A nanobody against an acyl carrier protein

The binder covers a mostly helical face of an acyl carrier protein from Alphaproteobacteria, where exposed hydrophobic side chains lie beside a run of acidic ones.

Target sequence: MNMDTVSERMSRVMAAKMQVAPDRITSSARLDELGATSIDMVETIMALEDEFKVEIPDAAAEKFHTVGDVEAFLSSRERMKRESSETAPGPNLAR

Starting nanobody: QVQLVESGGGLVQPGGSLRLSCVDSRSIFSNGRRNWYRQAPGKERELVAALLSTGIPVYADSVKGRFTISRDNAKNTVYLQMRDLKPEDTAVYYCNLSSRSRSSRRPWGQGTQVTVSS

The two are predicted to dock like this:
């Protein structure tokens, strides 16, 4: 079972795809200052989609400026996945 | 099932131009990210251009200013216009479609060979 946090999993993928030391991947770090080219960002986004089994629309990715922005998006999607797996349609919607 | 067919490769001299085509025979190009990769002998496949679903093109530094990615939805076709070709551009070129769903893997096609030699 993978007990790593969203942040730890995200950082591992980003470090590998951008070829930067993991300790440079802090929440306030700017993506354009990590040395990533535009093509590196496309590959990083695709790798994050694979790691987290989520869709990252290109319109959403265009708004990522810091590592924290990416983390917030992924954390939100991980919460939605937990809620979907725990929830049948609500009892108050039954007749 | 999606089938993508690459064409338009050939033998050209340095400085020459080619336009590659990628046709989706099932007409499902409506919303995905379109990518062009290349693989030279003995090297790993590399992403050289992408057309984001927002319409924004993205290029590897090695081809920026020389390659142009575009699409024609009426023909279900994605193009890679290559200009000022160099010997280092010699490779098999492949296209793929990154769908918004990541639930399936897409097999690579046969690609189209580009050879730049004097």
């Amino acid at each position: 079972m993978n007990m790593d946090t969203v942040s730890e999993r995200m950082s591992r993928v980003m470090a590998a795809k951008m070829q930067v030391a993991p300790d440079r991947i802090t929440s306030s770090a700017r993506l354009d200052e990590l040395g990533a080219t535009s093509i590196d960002m496309v590959e990083t986004i695709m790798a994050l989609e694979d790691e987290f089994k989520v869709e990252i629309p290109d319109a959403a990715a265009e708004k990522f400026h810091t590592v924290g922005d990416v983390e917030a998006f992924l954390s939100s999607r991980e919460r939605m996945k937990r809620e979907s797996s725990e929830t049948a349609p609500g009892p108050n919607l039954a007749r | 099932q999606v089938q993508l067919v690459e064409s338009g490769g050939g033998l050209v001299q340095p400085g020459g131009s080619l336009r590659l085509s990628c046709v989706d025979s099932r007409s499902i190009f409506s919303n995905g990210r379109r990518n062009w990769y290349r693989q030279a002998p003995g090297k790993e496949r590399e992403l050289v251009a992408a057309l984001l679903s927002t319409g924004i093109p993205v290029y590897a530094d090695s081809v920026k200013g020389r390659f142009t990615i575009s699409r024609d939805n009426a023909k279900n076709t994605v193009y890679l216009q290559m200009r000022d070709l160099k010997p280092e551009d010699t490779a098999v070129y492949y296209c793929n479609l990154s769908s918004r769903s990541r639930s399936s893997r897409r097999p690579w096609g046969q690609g189209t060979q580009v050879t730049v030699s004097s």

Numbering runs sequentially along each chain and follows no antibody scheme. Every structure here is computed, and every outcome comes from comparing predicted interfaces, with nothing measured.

At the start, the binder's framework L47 and CDR2 V58 lie against target I39 and V42. Binder R33 in CDR1 and L52, S53 and T54 in CDR2 gather around target D58, while CDR3 reaches target E49 and E55. Each design is made from the best design so far and compared with it. Swaps always name binder residues.

Problem: What do S53H and T54M, neighbors in CDR2, do to the starting design?

Solution: The design is predicted to bind worse. H53 keeps the backbone hydrogen bond to target D58 but loses serine's additional one. M54 only grazes target E62, where threonine donated a hydrogen bond, and binder L52 slips off target D58. Losing hydroxyls suited to these carboxylates is a plausible cause.

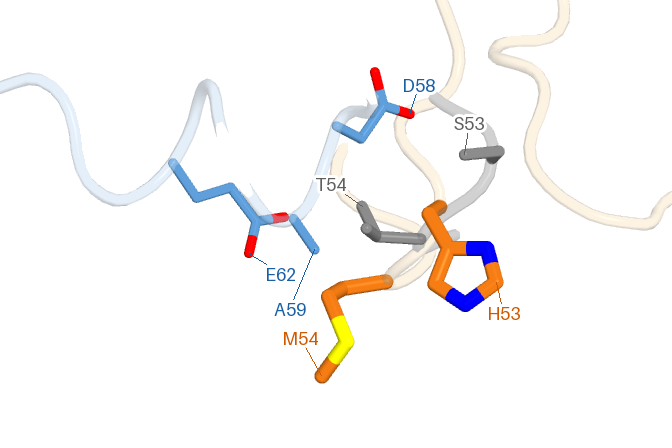
S53H and T54M near target D58, A59 and E62, with old side chains gray, new ones orange and target residues blue. Throughout, dashed lines are the polar contacts of just the one model drawn; only those that persist from model to model count as bonds in the text.

Problem: How do the smaller residues of S53G and T54S fare at the same positions?

Solution: This design scores below the start. G53 retains only the backbone bond to target D58, and binder L52 again loses that contact. S54 still has a hydroxyl but hardly meets target D58 or E62, suggesting that threonine's methyl group helps seat it.

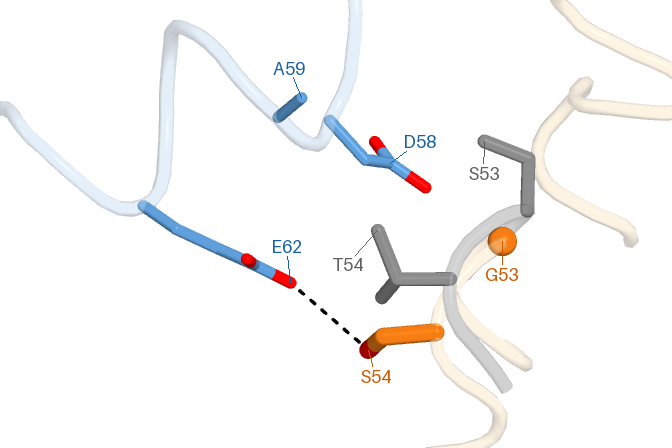
S53G and T54S near target D58, A59 and E62.

Problem: What happens when R100G and S101R move an arginine one step along CDR3?

Solution: The pair is predicted to be advantageous and is carried forward. R100 merely rested against target E55, whereas G100 forms a backbone-to-backbone hydrogen bond with it. R101 adds a salt bridge to the same glutamate, where serine had no lasting contact. Glycine's flexibility may let the loop settle closer, though the credit cannot be divided between the swaps.

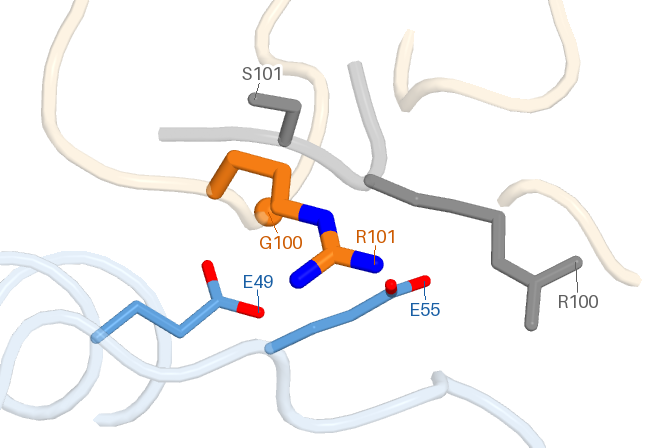
R100G and S101R near target E49 and E55.

Problem: What does V58F in CDR2 do?

Solution: The swap is predicted to be tolerated, scoring about level, and is not kept. Valine touches target S38, I39 and V42, and phenylalanine gives up I39. Meanwhile binder L52, T54 and I56 gain contacts with target E62, which may offset the loss.

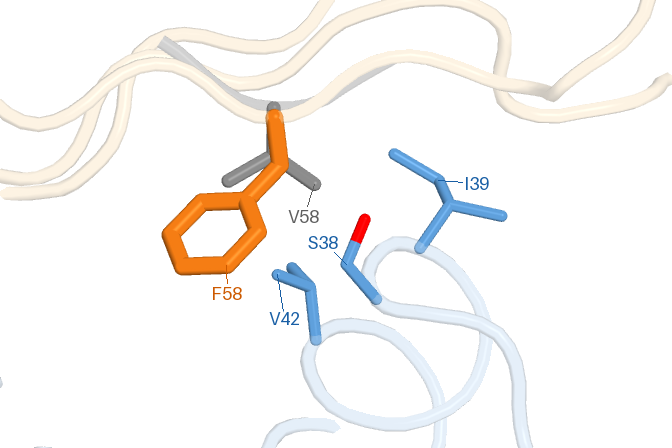
V58F near target S38, I39 and V42.

Problem: How does the binder respond to S53Y in CDR2 with G100E in CDR3?

Solution: It is expected to be a much weaker binder. Y53 reaches target E49 and E55 but loses serine's side-chain bond to target D58. E100 gives up the backbone bond to target E55, and the binder shifts position. A bulky ring and a negative charge facing an acidic surface could each be responsible.

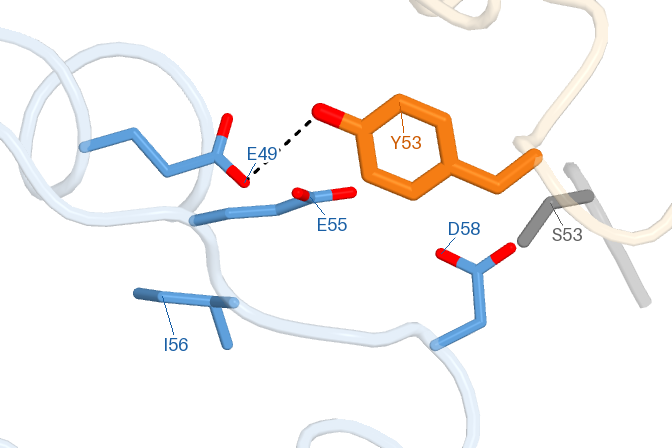
S53Y near target E49, E55, I56 and D58.

Problem: What is the effect of V58A in CDR2 with G100L in CDR3?

Solution: The combination is predicted to be harmful. Alanine no longer reaches target V42, leaving the hydrophobic patch less covered. L100 only brushes target E55 and, like arginine and glutamate before it, lacks glycine's backbone bond.

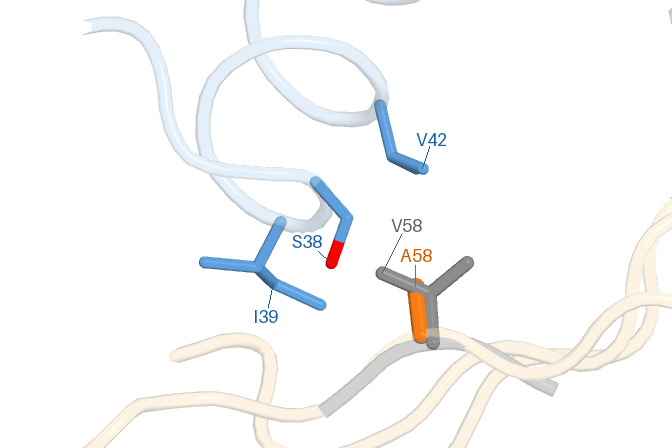
V58A near target S38, I39 and V42.

Problem: What follows from R33Q in CDR1 together with R101S, R102K and S103P in CDR3?

Solution: The design scores far below the best design so far. No reliable binding arrangement emerges, so only the old contacts offer clues. R33 formed salt bridges with target E49 and D58 and a hydrogen bond to the backbone of target I56, while R101 paired with target E55. Neutral replacements cannot form those bridges, probably a greater loss than the faint contacts of R102 and S103 with target D50.

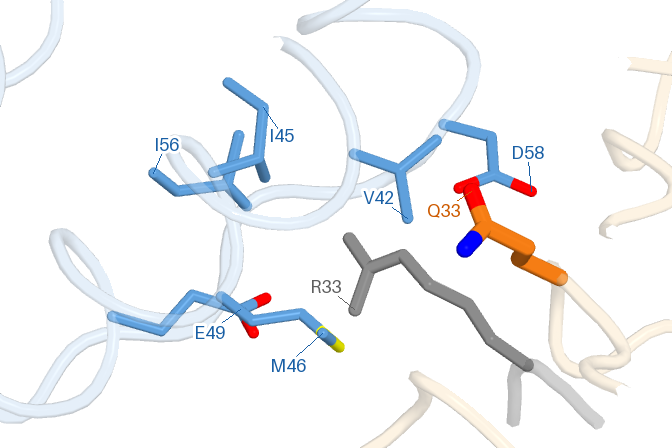
R33Q near target M46, E49, I56 and D58.

Problem: What does S98W in CDR3 do?

Solution: This swap is predicted to be helpful, and the design becomes the best design so far. Serine scarcely reached target M46. Tryptophan lies against target M46 and D50 and hydrogen bonds to target E49. Its broad ring and NH donor appear well matched to a spot where methionine borders carboxylates.

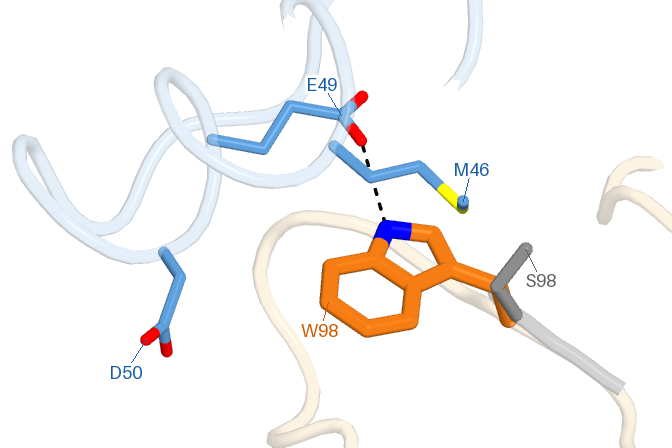
S98W near target M46, E49 and D50.

Problem: How does a design fare with N35D in CDR1, A50R and L52V in CDR2, and W98L in CDR3?

Solution: It is predicted to bind far worse. The binder cannot be placed with confidence, so its new contacts are unknown. Leucine lacks tryptophan's donor for target E49, and valine shortens a side chain that met target D58. The other swaps put charges where N35 and A50 skimmed hydrophobic target M46 and V42. Any of these could contribute.

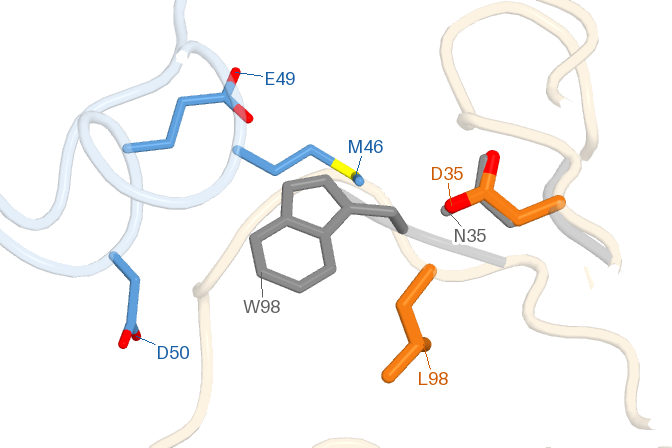
W98L and N35D near target M46, E49 and D50, with the variant laid onto the earlier design's pose.

Problem: What comes of R33Q in CDR1, T54I and Y59D in CDR2, and R105G in CDR3?

Solution: Together they are predicted to be very damaging. Q33 only grazes target V42 and M46, losing arginine's bonds to target E49, I56 and D58. I54 meets target D58 but has no hydroxyl for target E62. Binder positions 59 and 105 had little contact to lose. The loss of R33 is the likeliest cause, although it is not isolated.

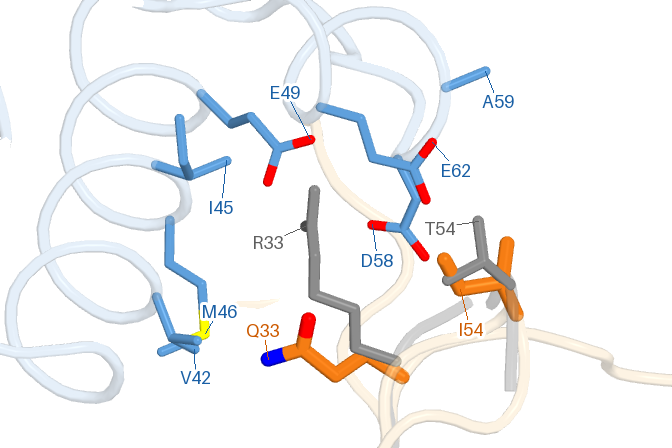
R33Q and T54I near target M46, E49, D58 and E62.

Problem: What does I56T in CDR2 do?

Solution: The swap is predicted to be harmless but brings no gain, and is set aside. Threonine hydrogen bonds to target E62, which isoleucine hardly touched. A bond at the edge of the interface may be worth little because water can serve the glutamate equally well.

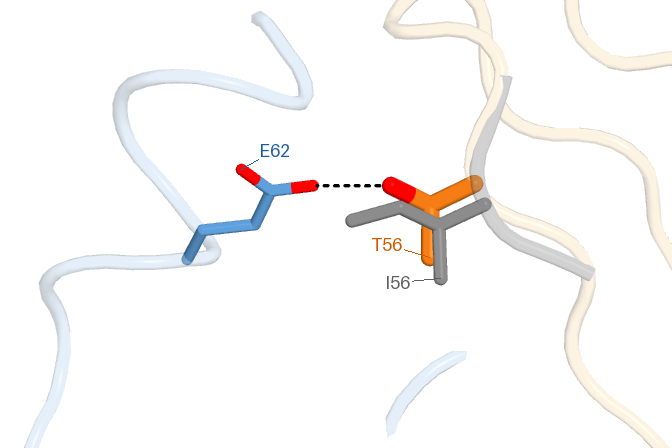
I56T near target E62.

Problem: What is the result of P57T in CDR2 with W98R, R101S and S104G in CDR3?

Solution: The design scores about level with the best design so far, which stays in place. R98 still lies against target M46, bonds to its backbone and forms salt bridges with target E49 and D50. S101 keeps contact with target V54 but loses the bridge to target E55, so gains and losses may cancel. Binder positions 57 and 104 remain away from the target.

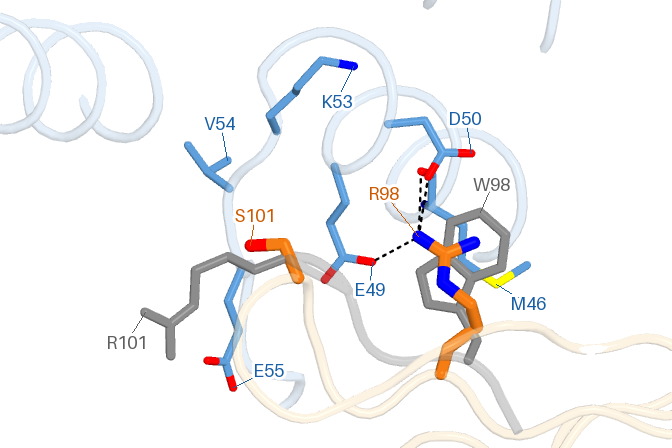
W98R and R101S near target M46, E49, D50, V54 and E55.

Problem: How do T54S and V58L in CDR2 combine with W98F and R105D in CDR3?

Solution: A much weaker binder is expected. F98 keeps target M46 but loses D50 and, having no donor, the bond to E49. S54 loses the bond to target E62, and L58 meets target S38 without I39 or V42. D105 makes no lasting contact but adds negative charge. The whole binder also shifts, so even these conservative-looking swaps may add up to a poor fit.

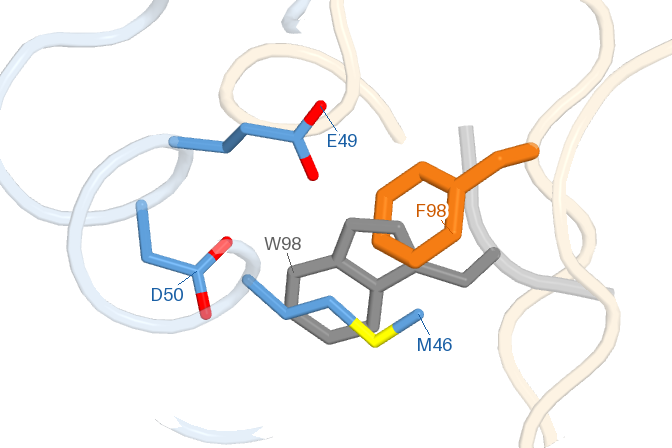
W98F near target M46, E49 and D50.

Problem: What happens with R34L in CDR1, S53T and I56T in CDR2, and R106T in CDR3?

Solution: The design is predicted to bind better, and all four swaps are carried forward. T53 preserves serine's hydrogen bonding to target D58, T56 only skims target E62, and binder positions 34 and 106 stay clear of the target. Elsewhere, binder S103 gains a bond to the backbone of target E49, while binder R101 stops resting on target E55. The swapped residues' own contacts do not explain the gain.

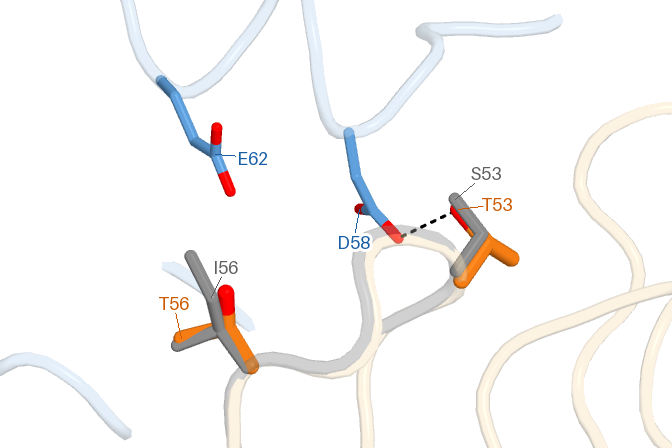
S53T and I56T near target D58 and E62.

Problem: What does F29L in CDR1 do?

Solution: It is predicted to be tolerated, with essentially no change, and is not kept. Neither side chain makes a lasting contact with the target, which fits the flat result.

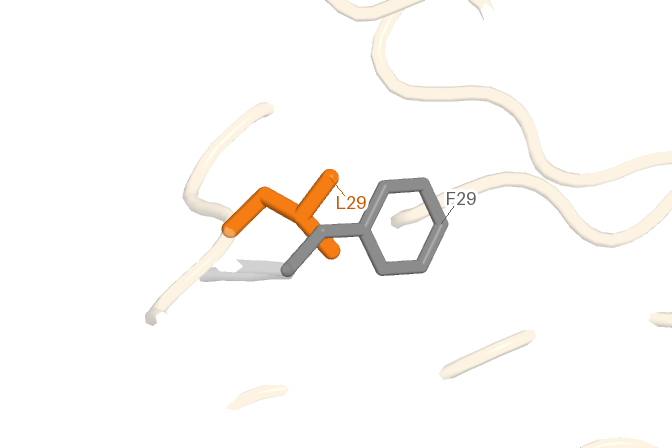
F29L, with the old binder laid onto the new pose and no target residue close enough to draw.

Problem: How does the binder fare with R33P in CDR1, A50L and T54N in CDR2, and G100P in CDR3?

Solution: It scores far below the best design so far. No dependable binding arrangement is found. Proline cannot replace R33's salt bridges to target E49 and D58, and both new prolines constrain their loops. L50 might crowd target I39 and V42, and N54 might disturb threonine's fit against target D58, but the effects cannot be separated.

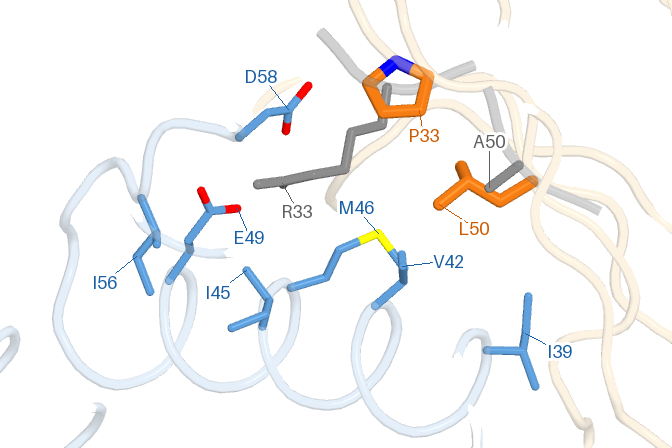
R33P and A50L near target I39, V42, M46, E49 and D58.

Problem: What is the effect of V58A in CDR2 with R105P in CDR3?

Solution: The design is predicted to bind worse. Alanine again falls short of target V42, and binder N35 loses target M46, although binder T54 gains contact with target E62. Binder position 105 is off the interface before and after. Both designs containing V58A score lower, which points toward the lost hydrophobic contact without proving it.

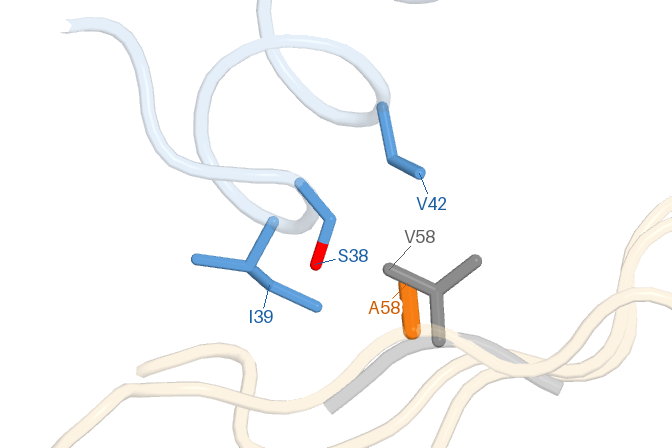
V58A near target S38, I39 and V42.

The best design overall carries R34L, S53T, I56T, S98W, R100G, S101R and R106T. It scores far above the start, and its interface is predicted with confidence.

Final nanobody: QVQLVESGGGLVQPGGSLRLSCVDSRSIFSNGRLNWYRQAPGKERELVAALLTTGTPVYADSVKGRFTISRDNAKNTVYLQMRDLKPEDTAVYYCNLWSGRRSSRTPWGQGTQVTVSS

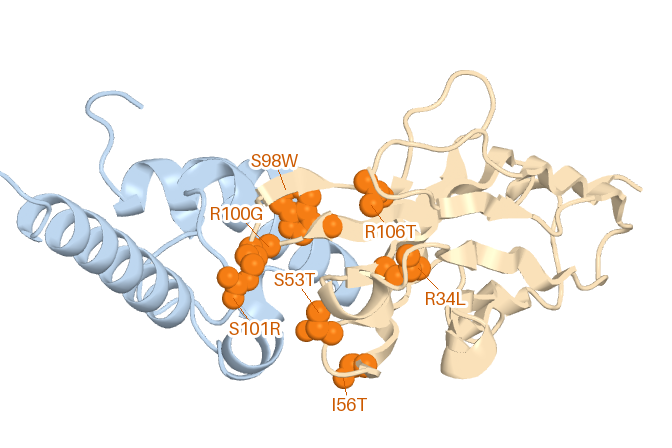
The final complex, with the target pale blue, the binder pale orange and side chains that differ from the start as orange spheres.

On this target, the predictions favor hydrophobic cover for I39, V42 and M46, with positive charges and hydrogen bond donors facing the nearby acids. Binder L47 and V58 cover the first two, and phenylalanine is tolerated at 58. Binder R33 spans target E49 and D58, and every design replacing it scores far lower, though always with other swaps present. Around target D58, the favored binder residues are leucine at 52, serine or threonine at 53 and threonine at 54.

Binder position 98 appears to need a large side chain that both lies on target M46 and donates to target E49. Tryptophan gives the one gain traced to a single swap, and arginine looks workable. Glycine at 100 with arginine at 101 is favored as a pair, although their bonds to target E55 are not among the final design's main contacts, where binder S103 meets target E49 and K53.

The predictions argue against removing R33, shrinking position 58 to alanine, dropping the hydroxyl at 53 or the donor at 98, and bringing acidic side chains toward this already acidic face.